The surface that this minibinder covered on its target, a GTP cyclohydrolase 1 type 2 homolog from Syntrophobacteraceae, was made mostly of loops and mixed exposed aromatic side chains with charged ones. All structures and outcomes here were computed predictions, not laboratory measurements.

Target sequence: MERPPCFYGEAVMIKVRTVIDWLDAYAPFQFAASWDNSGLQVGDPEAPVDRLLVALDITQATLEEAHRLGCQCLVAHHPLIFQPVKSVRTDAYPGKLIHRAVRDGIHLVAAHTNLDAAIEGTNRVLAETFALSITGPMEREPRWDGHERYGGMGCIGSLDQAERFSEFVDRLSAVLAPARLRAVGDPERRVRRVAVCSGSGGSLLQAALAAACDVFVTGDLKYHEARYAQEEGLNLVDVGHFASERLMVAPLADHLALRAQRERAALSVYKAERERDPFWYPEPDV

Starting binder, 65 residues: SQEEYDYQLAVLRIENFRLAEGLDYIKDKALNGGMAEYFNPEFYQKILAAYQETSRQIEELEASR

This is the structural model for those sequences.
């Protein structure tokens, strides 16, 4: 089977640095938390890239997928290296993944807490997935007020119509397809004002209460956080970390692909298809 | 002024929140997964100290009102 003609003279070879610059324009790295390690994790910023994989996590599975697709760059939400490492051992996590990335020529770039804070980042994508009319973030960093790419911490929005909490929960479950969903609060309560935080948002519980939200949607809620919310009358939905954030893979990949098209870059952008929630849940006995 | 108070409190609360995120992230990825070799106690203690300091500053600021 013959391939269509290729117009090599119309497409420009790009470098890993260009991908980093595109990410910085979309979700400025300056928005990242002080402890975070967003940006280039492994590799050479001057290396050429013509195939890029976007994923939530850097794992053996996503590195294998990137290698199989011939990608030179893997853009992930979660950094593989988030604290100083003492060694890169091939027989232990995370060193074995670092070593594999270097061996296979795969450059690792993270867009993490900067992407969480971005106006079109993880929290907006989560809120839009279940049709909230967005009114603003749960918390703002005052230094970035007025920056057009800044969204803030978390997201607050309203449903068009108040609905029964049980119906809201059922709709979230259908839309997000989490491995397991947990809910706190009265299933008969009507809810309209919704706070969301992708990933682990338990530390924003007070912000949700202060904003008079009816329900807070996040992942990784702890027992005492759930108990506190129950006693304060704040309904909760825990959709898990993975389900709340995997949604960002497609929009981020699509943004990079569109940017490559506009720049006439010789770049193919792939979405990771082999990612699964690390948790699985046995069915209850009957 | 009220405006200076509100700004200071917002900055401290955001930094405190993000430091708490960092501590949870370290615990989730390094401390509780059998990855003791990956855990960096100096890094953890630096973040914990910053979290405790911003918590104290918030309490002091709220008490000064």
């Amino acid at each position: 089977m013959e391939r269509p003609p290729c117009f090599y003279g119309e497409a420009v070879m790009i470098k890993v640095r260009t991908v980093i610059d595109w990410l910085d324009a979309y979700a400025p790295f300056q928005f990242a938390a002080s402890w975070d390690n967003s940006g280039l994790q492994v590799g050479d910023p001057e290396a050429p890239v013509d195939r890029l994989l976007v994923a939530l996590d850097i794992t053996q599975a996503t590195l294998e997928e990137a290698h199989r697709l011939g990608c030179q760059c893997l853009v992930a939400h979660h950094p593989l290296i988030f604290q100083p490492v003492k060694s890169v051992r091939t027989d232990a996590y995370p060193g074995k993944l670092i070593h594999r990335a270097v061996r296979d020529g795969i450059h690792l770039v993270a867009a993490h807490t900067n992407l969480d804070a971005a106006i079109e980042g993880t929290n907006r994508v989560l809120a839009e997935t279940f049709a909230l009319s967005i009114t603003g973030p749960m918390e703002r960093e005052p230094r970035w007020d007025g920056h057009e790419r800044y969204g803030g911490m978390g997201c607050i929005g309203s449903l068009d119509q108040a609905e029964r909490f049980s119906e809201f929960v059922d709709r979230l479950s259908a839309v997000l397809a989490p491995a397991r969903l947990r809910a706190v609060g009265d299933p008969e309560r009507r809810v309209r004002r919704v706070a969301v935080c992708s990933g682990s948002g338990g530390s924003l519980l007070q912000a949700a209460l202060a904003a008079a939200c009816d329900v807070f949607v996040t992942g990784d809620l702890k027992y005492h956080e759930a108990r506190y919310a129950q006693e304060e009358g704040l309904n909760l939905v825990d959709v898990g970390h993975f389900a709340s954030e995997r949604l960002m893979v497609a929009p981020l990949a699509d943004h990079l692909a569109l940017r490559a098209q506009r720049e006439r870059a010789a770049l193919s952008v792939y979405k990771a298809e082999r990612e699964r929630d690390p948790f699985w849940y046995p069915e209850p006995d009957v | 002024s009220q405006e200076e108070y509100d700004y200071q409190l917002a900055v401290l609360r955001i930094e405190n929140f993000r430091l708490a995120e960092g501590l949870d992230y370290i615990k989730d990825k390094a401390l509780n997964g059998g990855m003791a070799e990956y855990f960096n106690p100096e890094f953890y203690q630096k973040i914990l100290a910053a979290y405790q300091e911003t918590s104290r500053q918030i309490e002091e600021l709220e008490a000064s009102r």

The binder's first helix ran from the target's Pro142, past Met153 and Trp35, to Phe82. A connecting loop and the second helix lay around target residues Gln83 and Tyr93. Each mutant was made from the running best, initially this starting design.

With arginine 18 to glutamine and leucine 19 to asparagine, predicted binding came out far weaker than for the running best. In the first helix, Arg18 had hydrogen-bonded to the backbone of the target's Phe31 and Thr113, while Leu19 only grazed the target. The mutant could not be placed reliably. Glutamine, shorter and uncharged, plausibly failed to replace arginine, although the mutations were not separated.

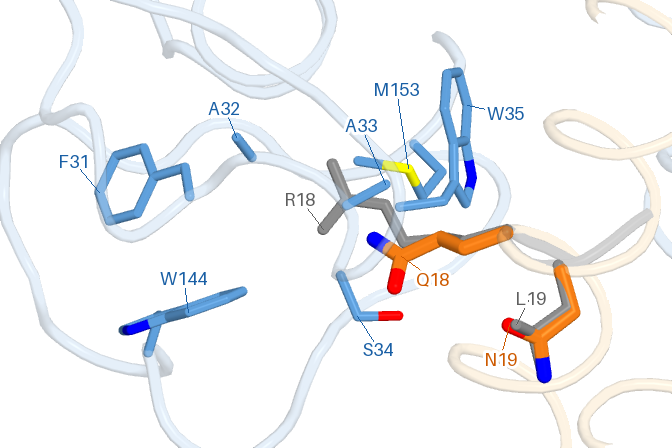
Arginine 18 to glutamine and leucine 19 to asparagine, overlaid on the earlier pose near target Phe31, Trp35 and Met153, with old side chains gray, new ones orange and target residues blue. In every panel, a dashed line is a polar contact in that particular model; the description keeps to bonds found in a majority of the models.

What arginine 18 to phenylalanine, tyrosine 25 to leucine and glutamate 37 to isoleucine did was sharply reduce predicted binding. Again no dependable pose emerged. Phenylalanine could not supply arginine's hydrogen bonds, and leucine removed a ring that had rested against the target's Trp35, Phe82 and His112. Either loss might have mattered more than that of the peripheral Glu37.

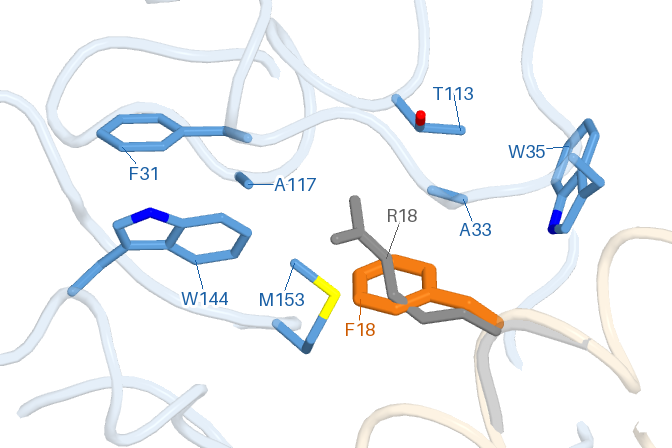
Arginine 18 to phenylalanine, overlaid on the earlier pose near target Phe31, Trp35 and Thr113.

For the mutant carrying tyrosine 25 to phenylalanine, isoleucine 26 to valine and methionine 35 to histidine, the modelled interaction with the target benefited. Phe25 kept tyrosine's partners and added the target's Pro79, suggesting that this site suited a ring without a hydroxyl. Val26 touched target Gln83 as well as Phe82, and His35, in the loop, stayed against target Tyr93. The three mutations were carried forward together.

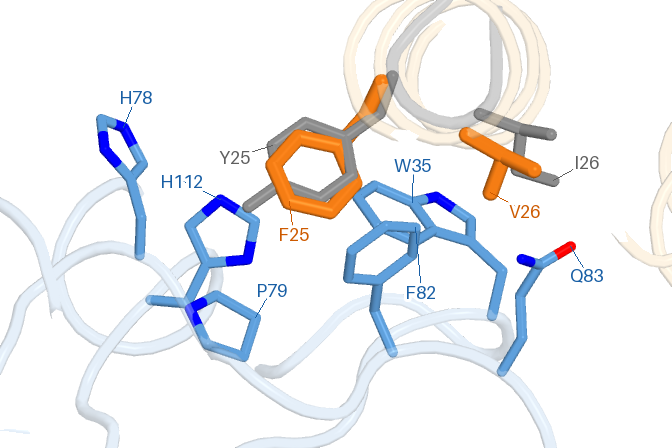
Tyrosine 25 to phenylalanine and isoleucine 26 to valine, with target Trp35, Pro79, Phe82 and Gln83.

In terms of predicted binding, isoleucine 14 to asparagine with arginine 18 to valine made the binder far inferior to the running best. No convincing complex was found. Ile14 had lain against the target's Met153 and the stretch from Glu139 to Glu141. A polar replacement may have suited this site poorly, and valine could not reproduce Arg18's bonds to the target backbone.

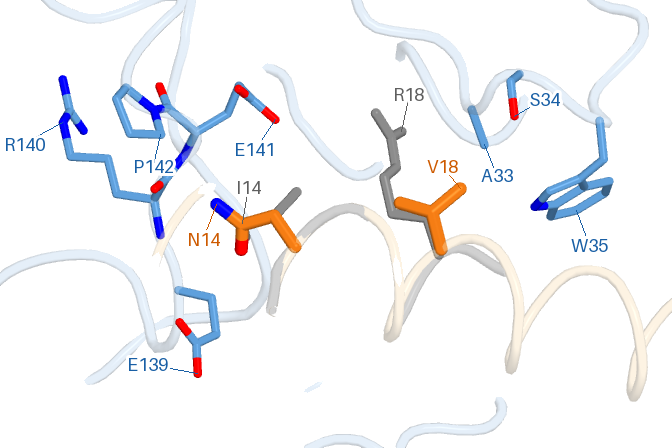
Isoleucine 14 to asparagine and arginine 18 to valine, overlaid on the earlier pose near target Trp35 and Glu139 to Pro142.

The isoleucine 14 to valine change, made alone, helped predicted binding and was kept. Valine touched the same target residues, so the contacts did not explain the gain. One carbon smaller but still branched close to the backbone, it perhaps fitted more comfortably.

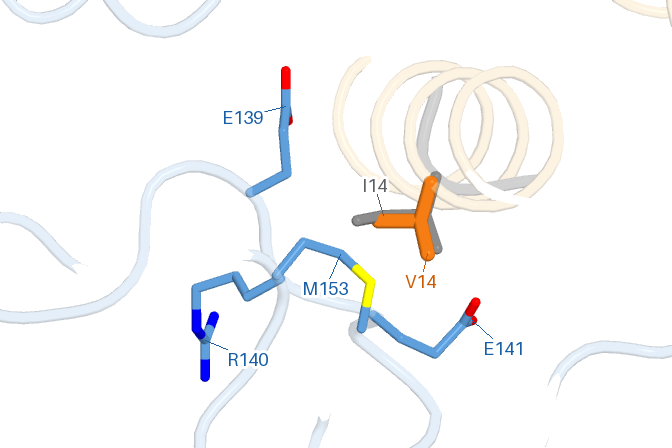
Isoleucine 14 to valine, with target Glu139, Arg140, Glu141 and Met153.

Compared with the running best, tyrosine 38 to glutamine with asparagine 40 to aspartate was predicted to bind more weakly. In the binder's loop, Tyr38 had packed against the target's Phe82 and Gln83 and hydrogen-bonded to their backbone. Gln38 gave up these side-chain contacts and bonded to the backbone of target Tyr93 instead. Asp40 kept asparagine's backbone bond to Gln83, making the lost tyrosine the likelier cause.

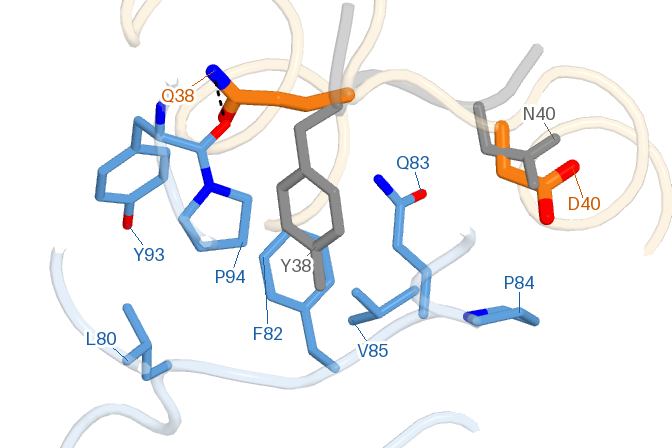
Tyrosine 38 to glutamine and asparagine 40 to aspartate, with target Phe82, Gln83, Tyr93 and Pro94.

With valine 14 to leucine, computed binding came out weaker than for the running best. Leucine retained the target's Glu141 and Met153 but lost Glu139 and Arg140, which both valine and isoleucine had touched. Since leucine branches farther from the backbone, shape seemed to matter here as well as hydrophobicity.

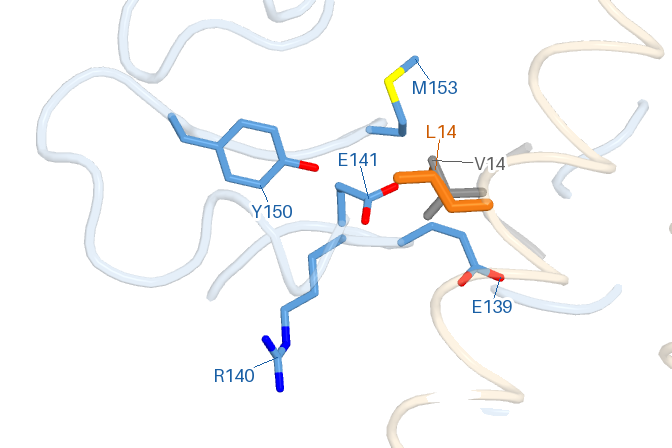
Valine 14 to leucine, with target Glu139, Arg140, Glu141 and Met153.

Valine 11 to serine, paired with asparagine 40 to aspartate, boosted predicted binding. Ser11, in the first helix, kept valine's contact with the target's Pro142 and added a hydrogen bond to Glu141, a natural partner for a hydroxyl. Asp40 now packed against target Gln83 as well. Both mutations were kept. Aspartate had appeared in a weaker mutant too, so its own contribution remained uncertain.

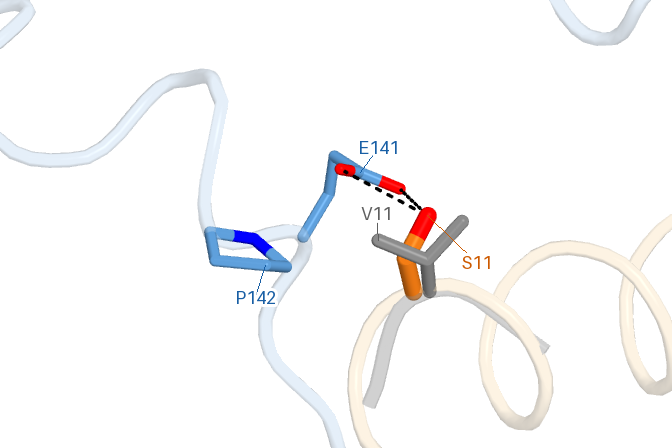
Valine 11 to serine, with target Glu141 and Pro142.

With tyrosine 7 to arginine and alanine 10 to serine, the predicted interaction was essentially unaffected. Both positions, early in the first helix, stayed against the target's Pro142. Arg7 added a salt bridge to target Asp145, and Ser10 a hydrogen bond to the backbone of Arg140. Exposed polar bonds compete with water, which may explain the lack of net gain. Neither mutation was adopted from this mutant.

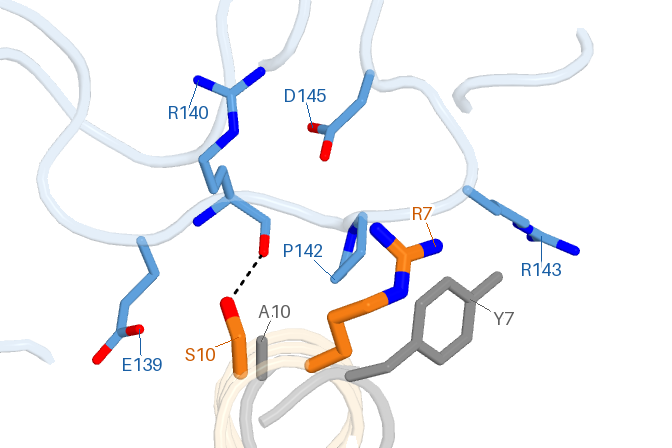
Tyrosine 7 to arginine and alanine 10 to serine, with target Arg140, Pro142 and Asp145.

Leucine 19 to alanine with lysine 29 to tyrosine left the binder far inferior to the running best in predicted binding. Lys29, late in the first helix, had formed a salt bridge with the target's Asp57. Tyr29 exchanged this for a bond to the backbone of target Leu80 and contact with Tyr93, while the binder's Ala30 and Tyr38 stopped packing on target Phe82. The new ring may have crowded its neighbours, though an effect of trimming Leu19 could not be excluded.

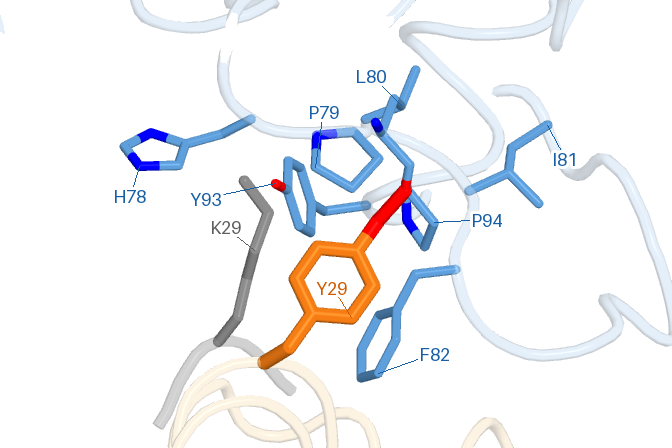
Lysine 29 to tyrosine, with target Leu80, Phe82 and Tyr93.

The change of alanine 20 to lysine and lysine 27 to glutamate was neutral for predicted binding and was not kept. Lys20 reached the target's Ser203 but approached the like charge of Lys222, effects that may have cancelled. Position 27, also in the first helix, had no lasting target contact with either side chain.

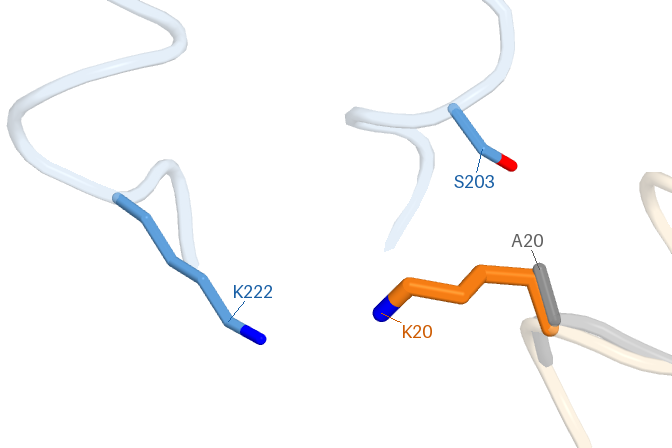
Alanine 20 to lysine, with target Ser203 and Lys222.

Against the running best, the loop mutant with histidine 35 to glutamate, glutamate 37 to leucine and phenylalanine 39 to histidine was predicted to be weaker. Glu35 touched the target's Ala92 in place of Tyr93, while positions 37 and 39 made little contact before or after. The binder's Val26 and Ala30 also left target Phe82, suggesting that the altered loop had unsettled the adjoining helix.

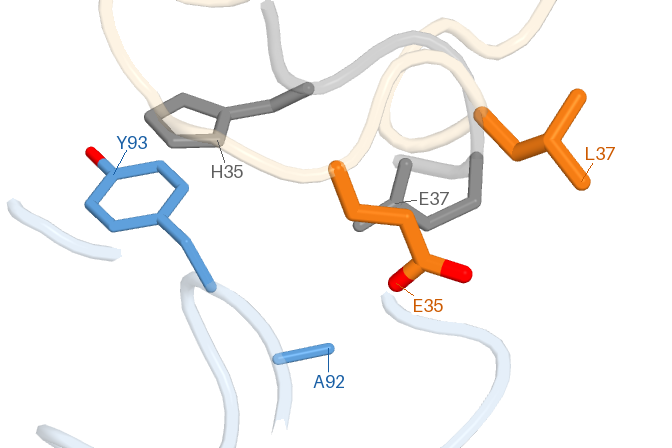
Histidine 35 to glutamate and glutamate 37 to leucine, with target Ala92 and Tyr93.

With tyrosine 7 to arginine and alanine 30 to threonine, predicted binding came out stronger, and both were carried forward. Arg7 again paired with the target's Asp145. Thr30 kept alanine's contact with target Phe82, and the binder's Phe25 and Phe43 gained target His78 and Trp35, respectively. Since Arg7 had brought no net gain alongside Ser10, threonine may have contributed, but neither mutation was tested alone.

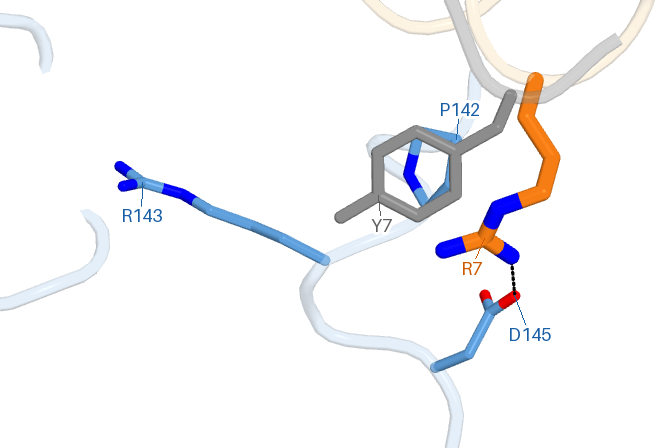
Tyrosine 7 to arginine, with target Pro142, Arg143 and Asp145.

Together, alanine 10 to lysine, valine 26 to alanine and phenylalanine 43 to glutamine greatly reduced predicted binding. In the second helix, Gln43 gained a hydrogen bond to the target's Gln83 but lost phenylalanine's contact with Trp35. Lys10 and Ala26 still touched target Pro142 and Phe82, respectively, yet Arg7's salt bridge disappeared. Reduced nonpolar cover of the target's rings was one plausible cause.

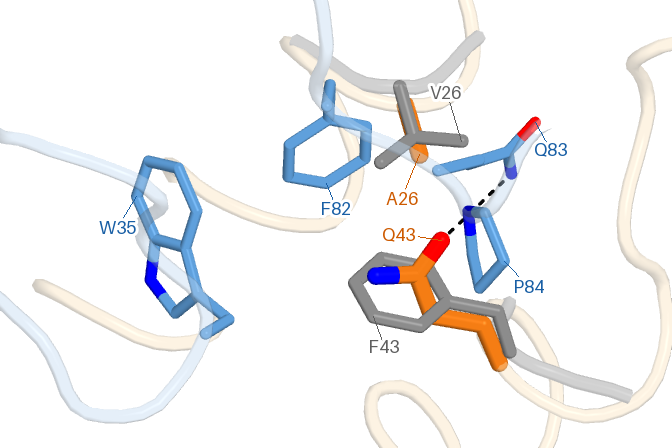
Phenylalanine 43 to glutamine and valine 26 to alanine, with target Trp35, Phe82 and Gln83.

The modelled interaction between the target and the glutamate 21 to alanine mutant was about unchanged. Glu21, midway along the first helix, had sat near the target's Asp116, whereas alanine merely brushed target Trp35. The apparent repulsion therefore seemed to cost little, and glutamate stayed.

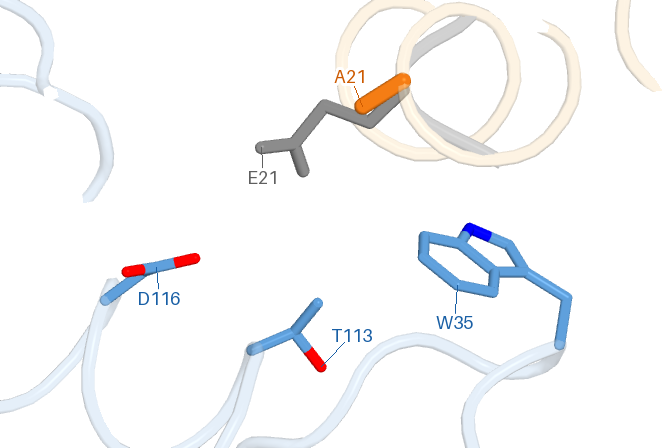
Glutamate 21 to alanine, with target Trp35, Thr113 and Asp116.

For binding the target, leucine 19 to phenylalanine with phenylalanine 25 to glutamine was predicted to be far inferior to the running best. Phe19 gained packing against the target's Trp35, but Gln25 lost His78, Pro79 and His112, and the binder's Thr30 and Tyr38 no longer packed on target Phe82. A flexible amide probably filled this ring-lined site poorly, although every mutant altered at position 19 had also fared badly.

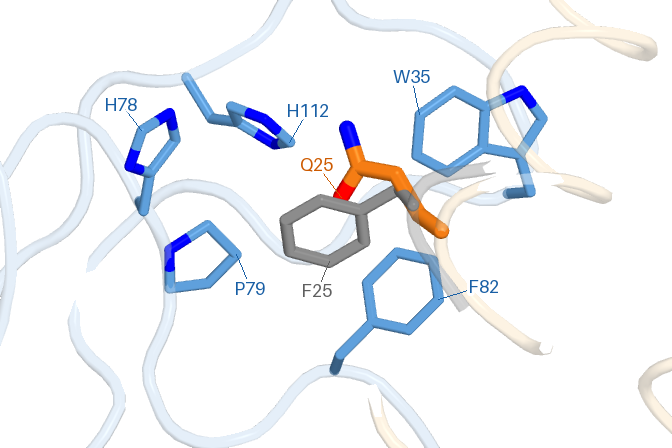
Phenylalanine 25 to glutamine, with target Trp35, His78, Pro79, Phe82 and His112.

The best design overall was thus the mutant that introduced Arg7 and Thr30, which also carried Ser11, Val14, Phe25, Val26, His35 and Asp40. It had a confidently modelled interface and was predicted to bind far better than the start.

Final binder: SQEEYDRQLASLRVENFRLAEGLDFVKDKTLNGGHAEYFDPEFYQKILAAYQETSRQIEELEASR

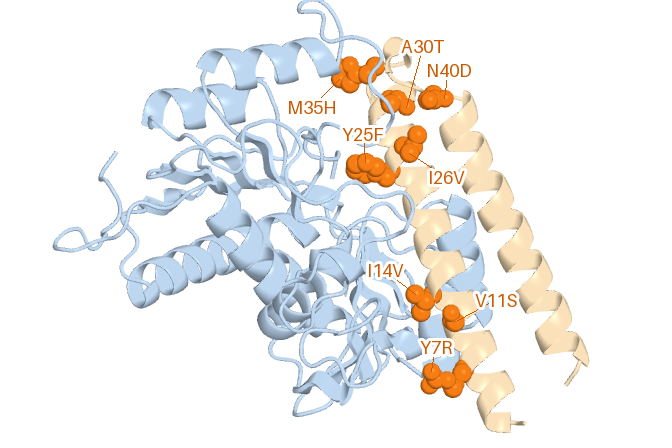
The final complex, with the target pale blue, the binder pale orange and side chains that differ from the start as orange spheres.

For this target, the predictions favored a binder with arginine at position 18, reaching the backbone of target Phe31 and Thr113, and a compact, branched valine at 14, beside target Met153. They also favored aromatic binder residues around the target's Trp35 and Phe82: phenylalanine at 25 and 43 and tyrosine at 38. At the edge, serine at 11 and arginine at 7 complemented the target's Glu141 and Asp145. Apart from position 14, these preferences were inferred from combined mutations.

The predictions argued against replacing the binder's Arg18, placing leucine at 14 or trading its interface rings for glutamine. They also suggested caution over altering Leu19, adding a ring at 29 or reworking several loop residues at once. The charge changes tried at 20, 21 and 27 made little predicted difference, and new hydrogen bonds did not appear to make up for lost aromatic packing.